An exposed strand edge beside an acidic helix poses a mixed chemical problem: a binder has to satisfy backbone hydrogen bonds, cover nonpolar side chains and accommodate carboxylates, all within a small area. Here that site belongs to a Sphingomonas protein annotated as thymidylate synthase, possibly just one domain of it, and the binder is an antibody Fv.

Target sequence: MARADLDTPVRRSTSAATAEIDGQLVALDINKGVCYGLNEVGTRIWGLIDAPMSARAISAILVDEYDVDQATAEEQTLDLILELLAAELAISA

Starting design: VH: QVQLQQSGPRLVRPSQTLSLTCAISGDSGKPSAIKVSWIRQSPSRGLEWLGRTSLSFPWLNEYAVSVKSRITVNPDTSRNQFTLQLNSVTPEDTALYYCARTTTEDDSPIFDYWGQGTLVTVSS VL: QSALTQPASVSGSPGQSITISCTGTSSDVGYIDYITWYQQHPDKAPKVLLYYVSKRFSGVSSRFSGSKSGNTASLTISGLQAEDQADYHCSSYLGGGAAVFGGGTKLTVL

Modelled complex:
């Protein structure tokens, strides 16, 4: 299993077919038989990791774009990044 | 101690929507860290994972492809509850439905606390 | 083909040791390194016994042990007792919080 902290750069995996529906990402992993749905903020983070980016860097962007403090953004972004890594939707860069 | 209490109707007609509720108590973790899966059990299919969401800020939801077009799992943060909706049910959806807390021990996901189960029968 | 295969039933006498197998494929589905075992008594929800093949969940008796060889994980119950009569399920991690389950094994204590 891949591990990450706030400074670990991650990027999108290519393991799943993706589509965006009404501004929200849907990903399908046919081999696992699992369908993933990202909400609006999760979809924004997915867009940001098109190139390698750490949870700390992502959080700084989210603080600028949303009504959230830095500590909350860091905690929640890292939680999502760990879930994306566990689902193999992201990989460590 | 963490407890999951299920509720919902036990009989649903074909083509209707099955709707079940799972209330979690005794979990002192942050709402965004509280994750619940729905799992069903039938004699013909055994245990079958259906989907997962978190209590608040559900950035990533996961669904089994077999039900993805029909399933919705939503948190109700104000009530510490999770709701399962399965649309367009058929008799093949007759099963004992469980909710279970999903957690990770040493990078291994486990279902450490389960609700009591709700037997749902789909018939005319 | 099922991703995780278990025997339908096993039996043993009190005091004996028994082993229940769980065989996966080499694909991402059925990763043997992430096998979890659940015990389920009649009319009860499953309870976790072991995770990560061999690690015992808190409060689980040392009579329950796990191992793997190749694509097969094994649950061993030593000193078999009447209360061990139950269904046993293996599951494997699919990524995220998703899981696949074996078909289950009914253990009968004679």
């Amino acid at each position: 299993m891949a591990r990450a902290d706030l400074d670990t750069p991650v990027r999108r995996s290519t393991s799943a077919a993706t589509a965006e529906i009404d501004g929200q990402l849907v990903a399908l992993d046919i081999n696992k038989g699992v369908c993933y749905g990202l909400n609006e903020v999760g979809t924004r983070i997915w867009g940001l990791i098109d190139a390698p980016m750490s949870a700390r860097a992502i959080s700084a962007i989210l603080v600028d774009e949303y009504d959230v403090d830095q500590a909350t953004a860091e905690e929640q972004t890292l939680d999502l990044i760990l879930e994306l890594l566990a689902a193999e939707l992201a990989i460590s860069a | 101690q963490v407890q999951l209490q299920q509720s919902g109707p036990r009989l649903v007609r074909p083509s209707q929507t099955l709707s079940l509720t799972c209330a979690i108590s005794g979990d002192s973790g942050k709402p965004s860290a509280i994750k619940v899966s729905w799992i069903r059990q039938s004699p013909s299919r055994g245990l079958e994972w259906l989907g997962r969401t978190s209590l608040s800020f559900p950035w990533l939801n996961e669904y089994a492809v077999s039900v993805k077009s029909r399933i919705t799992v939503n948190p109700d943060t104000s009530r510490n509850q999770f709701t399962l909706q399965l649309n367009s049910v058929t008799p093949e959806d007759t099963a004992l439905y469980y909710c279970a807390r999903t957690t990770t021990e040493d990078d291994s996901p486990i279902f450490d606390y389960w609700g009591q189960g709700t037997l749902v029968t789909v018939s005319s | 083909q099922s991703a995780l295969t278990q025997p339908a039933s096993v039996s043993g006498s009190p005091g004996q040791s028994i082993t229940i197998s769980c065989t996966g494929t080499s694909s991402d589905v059925g990763y043997i390194d992430y096998i979890t075992w659940y015990q389920q008594h009649p009319d009860k929800a499953p309870k976790v016994l072991l995770y990560y093949v061999s690690k015992r969940f808190s409060g689980v008796s040392s009579r329950f042990s796990g191992s793997k060889s190749g694509n097969t994980a094994s649950l061993t119950i030593s000193g078999l007792q009447a209360e061990d009569q139950a269904d046993y399920h293996c599951s494997s991690y699919l990524g995220g919080g998703a899981a696949v389950f074996g078909g289950g094994t009914k253990l009968t204590v004679l």

All structures and binding outcomes here are computed predictions, not measurements. Binder residues are marked HC (heavy chain) or LC (light chain), and unmarked residues are the target's. Numbering runs sequentially along each chain and follows no antibody scheme. Each variant is built on and compared with the template, meaning the best design so far.

At the start, CDR-H2 and the adjoining framework pair backbone to backbone with the target from Gly33 to Asn39. HC Lys30 forms a salt bridge with Glu75, while HC Lys35 and HC Arg52 both meet Glu83.

The first variant has tryptophan in place of LC Tyr34, and predicted binding is roughly preserved. This CDR-L1 tyrosine only grazes Met1, whereas the larger indole rests against it. A chain terminus is often mobile, so covering it may be worth little. The template is unchanged.

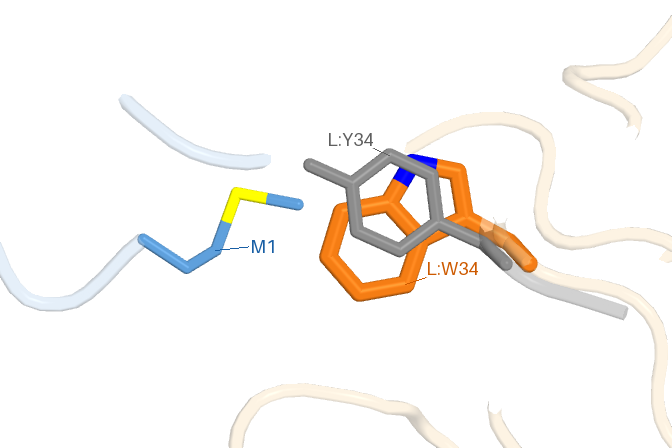
Tryptophan in place of LC Tyr34 near Met1, with the old side chain gray, the new one orange and target residues blue. Here and below, any dashes link polar atoms that lie close in one sampled model; only those that persist from model to model count as bonds in the text.

In this binder, asparagine in place of LC Tyr93 with aspartate in place of LC Gly96 reduces predicted binding. Both original CDR-L3 residues hydrogen-bond to the backbone of Ala86, and the tyrosine also lies against Met1. The variant cannot be placed reliably on the target, so its contacts are unknown. Losing either the ring or glycine's backbone freedom could be responsible, and neither replacement is kept.

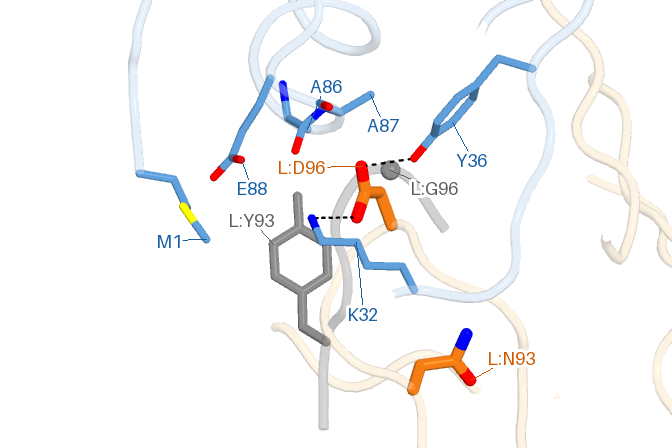
Asparagine in place of LC Tyr93 and aspartate in place of LC Gly96, shown with Met1, Ala86, Ala87 and Glu88.

According to the prediction, a variant with histidine in place of HC Arg52 and tyrosines in place of HC Asn61 and LC Ala98 binds worse than the template. The original residues supply, respectively, a salt bridge to Glu83, a backbone bond to Gly37 and contact with Val34. No dependable binding geometry emerges. Histidine, short and mostly neutral, probably cannot sustain the salt bridge, though either tyrosine might also crowd the interface. The template stands.

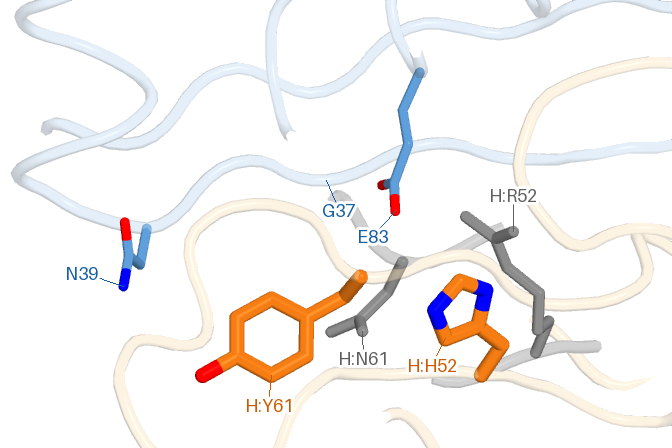
Histidine in place of HC Arg52 and tyrosine in place of HC Asn61, shown with Gly37, Asn39 and Glu83.

For glycine in place of HC Asp107, predicted affinity shows a large improvement over the template. The CDR-H3 aspartate leans on Met1, while glycine makes no lasting target contact, so the local contacts do not explain the gain. Elsewhere, HC Ser32 now meets Gln76, and HC Phe57 gains contact with Val41 and a backbone hydrogen bond to Asn39. HC Trp59 gives up Val41, Gln76 and Leu80. Removing a charge or loosening the loop may let the whole Fv settle differently. This variant becomes the template.

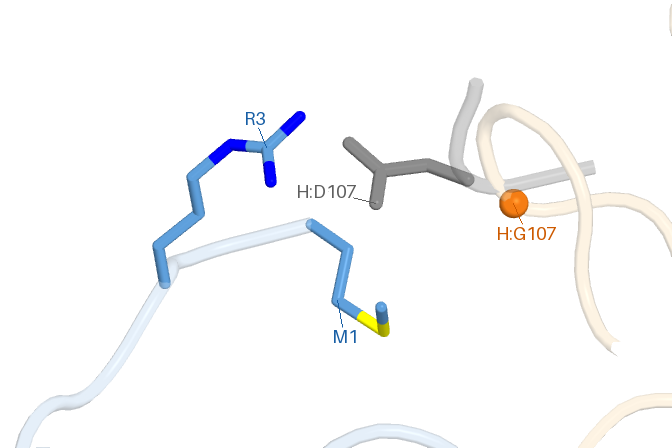
Glycine in place of HC Asp107, shown with Met1 and Arg3.

Assuming the binder acquires tryptophan in place of LC Tyr93, the complex is expected to be about as stable as before. The tyrosine's hydrogen bond to the Ala86 backbone disappears and the indole finds no steady partner, although LC Leu94 picks up contact with Lys32. That bond therefore seems either minor or easily offset. Tyrosine stays.

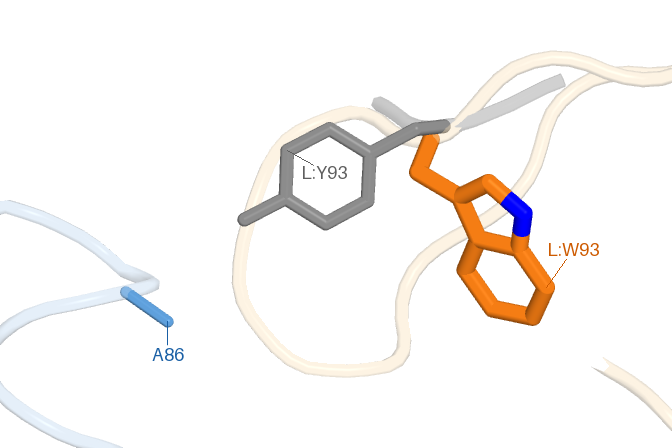
Tryptophan in place of LC Tyr93, shown with Ala86.

With leucine in place of HC Ser56, tryptophan in place of HC Phe57 and arginine in place of HC Asn61, modelled affinity appears far lower than the template's. The phenylalanine touches Val41, Leu62, Val68, Ala73 and Gln76, and its backbone bonds to Asn39 and Gln76. Tryptophan retains only packing against Gln76. Leucine loses serine's faint contact with Gln76, while arginine preserves the backbone bond to Gly37. HC Trp59 also takes over Val41 and Ile45 from HC Pro58. Added bulk plausibly unseats CDR-H2, but no single replacement can be blamed, and all are dropped.

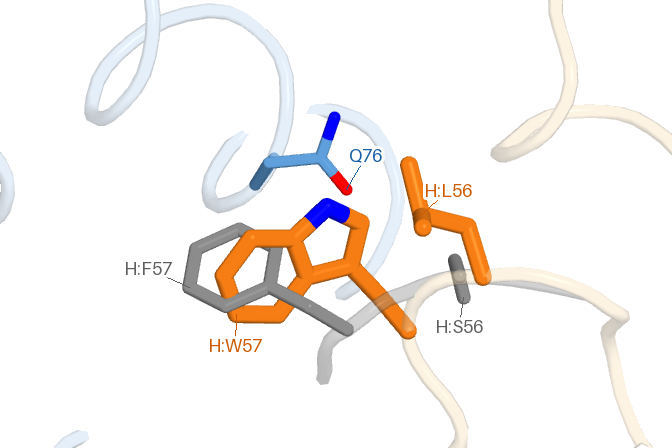
Leucine in place of HC Ser56 and tryptophan in place of HC Phe57 near Gln76, with the old binder laid onto the new pose.

The next variant has histidine in place of HC Leu60, and predicted binding is greatly diminished. This CDR-H2 leucine spans Tyr36 and Leu38 on the strand and Glu83 and Leu84 on the helix. With histidine, the model finds no trustworthy arrangement of the complex. A flat, polar imidazole probably suits this largely nonpolar groove poorly, since burying it costs hydrogen bonds to water. Leucine is retained.

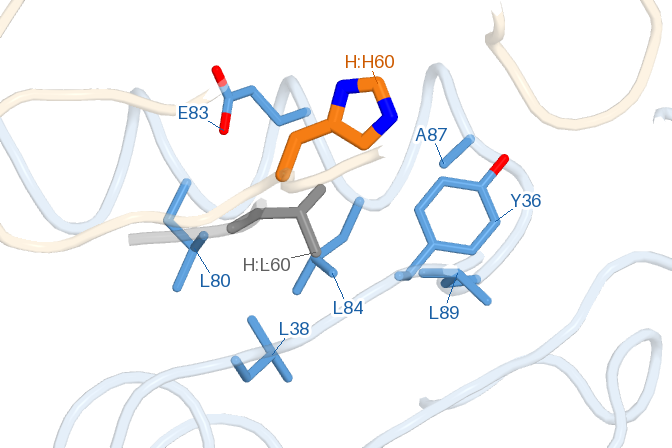
Histidine in place of HC Leu60, laid onto the earlier design's pose, with Tyr36, Leu38, Leu80, Glu83 and Leu84.

Putting tyrosines in place of HC Leu60 and LC Val29, with glutamine in place of LC Leu94, sharply reduces computed binding. In the template, LC Val29 has no regular target contact and LC Leu94 covers Val34. The variant's placement is again uncertain. Tyrosine may be too large for the groove that HC Leu60 occupies, though the light-chain replacements could contribute. None is carried forward.

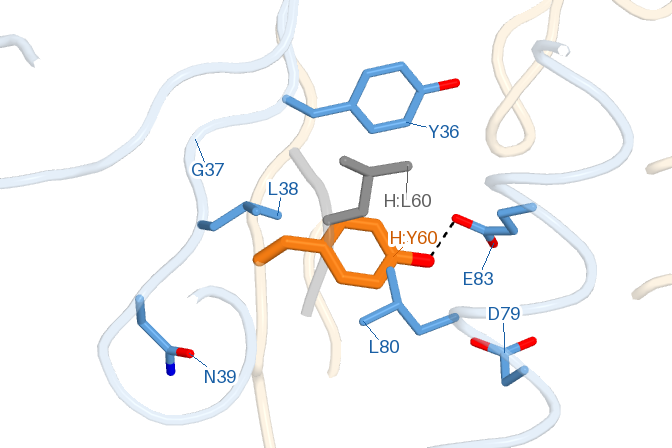
Tyrosine in place of HC Leu60, shown with Tyr36, Leu38, Leu80 and Glu83.

By the prediction, a variant with alanine in place of HC Ser56, aspartate in place of HC Phe57 and threonine in place of HC Leu60 binds far worse than the template. There are no reliable new contacts to inspect. Chemically, two hydrophobic side chains become smaller and more polar, and a negative charge arrives near an acidic helix. Either effect could weaken the grip of CDR-H2. The template remains as it is.

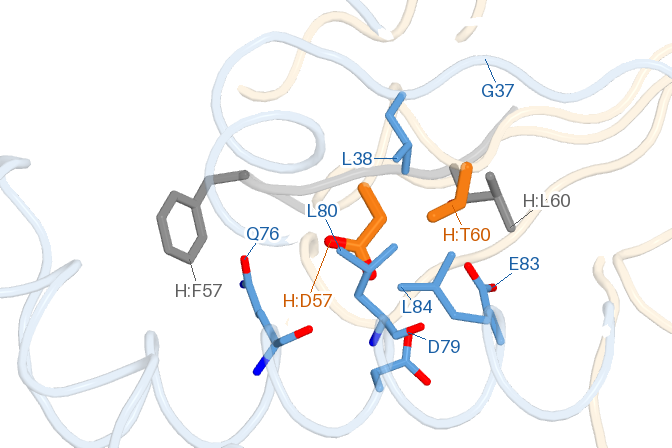
Aspartate in place of HC Phe57 and threonine in place of HC Leu60, laid onto the earlier design's pose, with Leu38, Gln76, Asp79, Leu80 and Glu83.

For alanine in place of HC Pro58 and serine in place of HC Trp59, computed affinity improves on the template. Of proline's contacts with Val41, Ile45, Gln76 and Leu80, alanine keeps only Val41. Serine loses the indole's packing against Leu38 and Asn39, but preserves the backbone bonds to Asn39 and adds a side-chain hydrogen bond to it. HC Ser56 gains a bond to Gln76, while LC Tyr93 loses its bond to Ala86. Less bulk and better polar pairing may outweigh the lost packing. Both replacements enter the template, with the credit undivided.

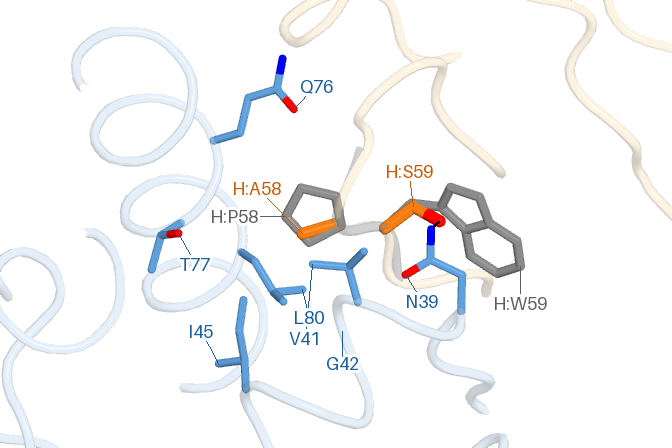
Alanine in place of HC Pro58 and serine in place of HC Trp59, shown with Asn39, Val41, Ile45, Gln76 and Leu80.

If the binder takes tyrosine in place of HC Lys35, the complex is predicted to be less stable. This CDR-H1 lysine forms salt bridges with both Asp79 and Glu83. Tyrosine touches and hydrogen-bonds to Glu83 alone, and light-chain contacts with Lys32 and Val34 are lost too. A neutral hydroxyl seems a poor substitute for a positive charge between two carboxylates. Lysine stays.

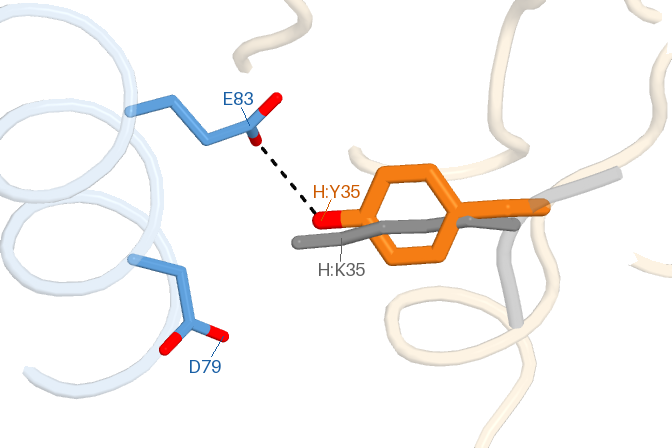
Tyrosine in place of HC Lys35, shown with Asp79 and Glu83.

With aspartates in place of HC Ser32 and LC Ala98, and valine in place of LC Leu94, predicted affinity is seemingly far lower than the template's. Where serine just brushes Glu75 and Gln76, HC Asp32 presses on Gln76 with its charge close to Glu75 and Asp79, and HC Lys35 loses its bridge to Asp79. Valine gives up leucine's Val34 contact and backbone bond to Lys32, while LC Asp98 sets a carboxylate against nonpolar Val34. Repulsion and poorer packing probably both contribute. The variant is set aside.

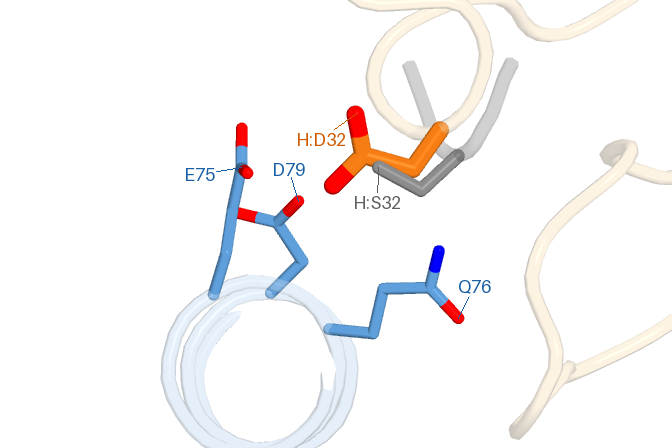
Aspartate in place of HC Ser32, shown with Glu75, Gln76 and Asp79.

Another variant has phenylalanine in place of HC Leu55, proline in place of HC Ala58 and arginine in place of HC Ser59, and predicted binding is enhanced. Neither residue at HC 55 steadily touches the target. Proline reaches Ile45 and Gln76 in addition to Val41. Arginine keeps the backbone bonds to Asn39 and exchanges serine's side-chain bond for packing. The restored proline may help by covering more surface and stiffening the loop, but its effect is not isolated. All three join the template.

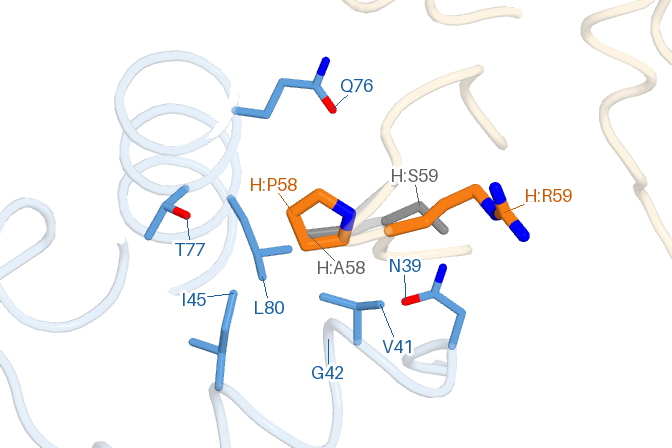
Proline in place of HC Ala58 and arginine in place of HC Ser59, shown with Asn39, Val41, Ile45 and Gln76.

In this binder, combining asparagine in place of HC Lys35, valine in place of HC Leu60 and tryptophan in place of LC Leu94 greatly reduces modelled binding. Asparagine loses both salt bridges. Valine remains in the groove but touches Leu80 instead of Leu84, and tryptophan lies against Lys32 without leucine's backbone bond or Val34 contact. The lost charge is a likely contributor, consistent with tyrosine at HC 35, though the others may add to the cost. The template is retained.

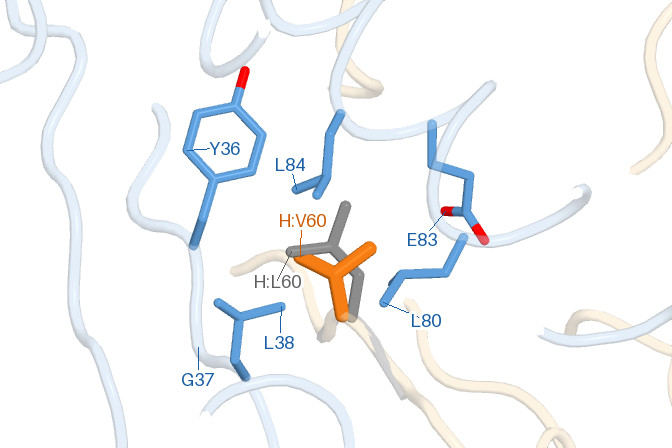
Valine in place of HC Leu60, shown with Tyr36, Leu38, Leu80, Glu83 and Leu84.

According to the prediction, the variant with isoleucine in place of HC Phe57 binds about as well as the template. The ring's packing against Val41, Val68, Ala73 and Gln76 vanishes, but the backbone bonds to Asn39 and Gln76 persist, and LC Tyr34 gains a hydrogen bond to the Met1 backbone. Backbone placement may thus matter more here than the ring, which fits the loss of those bonds in the variant carrying HC Trp57. Phenylalanine is kept.

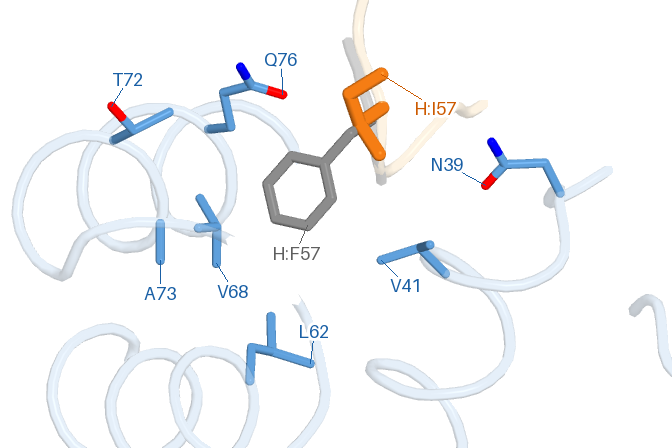
Isoleucine in place of HC Phe57, shown with Asn39, Val41, Val68, Ala73 and Gln76.

The best design overall has phenylalanine in place of HC Leu55, arginine in place of HC Trp59 and glycine in place of HC Asp107, with HC Pro58 back as it began. Its interface is modelled with confidence, and it is predicted to bind far better than the starting design.

Final design: VH: QVQLQQSGPRLVRPSQTLSLTCAISGDSGKPSAIKVSWIRQSPSRGLEWLGRTSFSFPRLNEYAVSVKSRITVNPDTSRNQFTLQLNSVTPEDTALYYCARTTTEDGSPIFDYWGQGTLVTVSS VL: QSALTQPASVSGSPGQSITISCTGTSSDVGYIDYITWYQQHPDKAPKVLLYYVSKRFSGVSSRFSGSKSGNTASLTISGLQAEDQADYHCSSYLGGGAAVFGGGTKLTVL

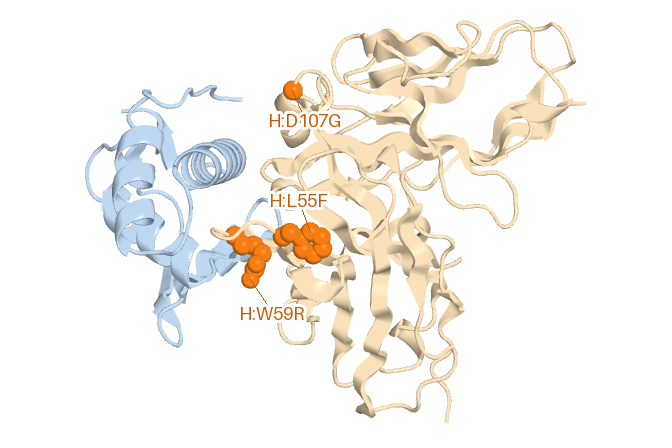
The whole final complex, with the target pale blue, the binder pale orange and side chains that differ from the start as orange spheres.

Against this target, the predictions favor a heavy chain whose backbone pairs with the stretch from Gly33 to Asn39, with leucine at HC 60 filling the groove between strand and helix. They favor positive charge facing Glu75, Asp79 and Glu83, most clearly lysine at HC 35, accompanied by HC Lys30 and HC Arg52. In CDR-H2, HC 57 accepts phenylalanine or isoleucine with its backbone bonds intact, and the best combination has proline at HC 58 against Val41 and Ile45, followed by arginine. Glycine is strongly preferred to aspartate at HC 107, whereas larger rings at LC 34 or LC 93 bring no clear gain.

The predictions argue against histidine at HC 60 and against removing the charge at HC 35. Less certainly, because the replacements come in groups, they also disfavor other departures from HC Leu60, acidic side chains near the acidic helix, extra bulk at HC 56 and HC 57, and polar residues against Val34.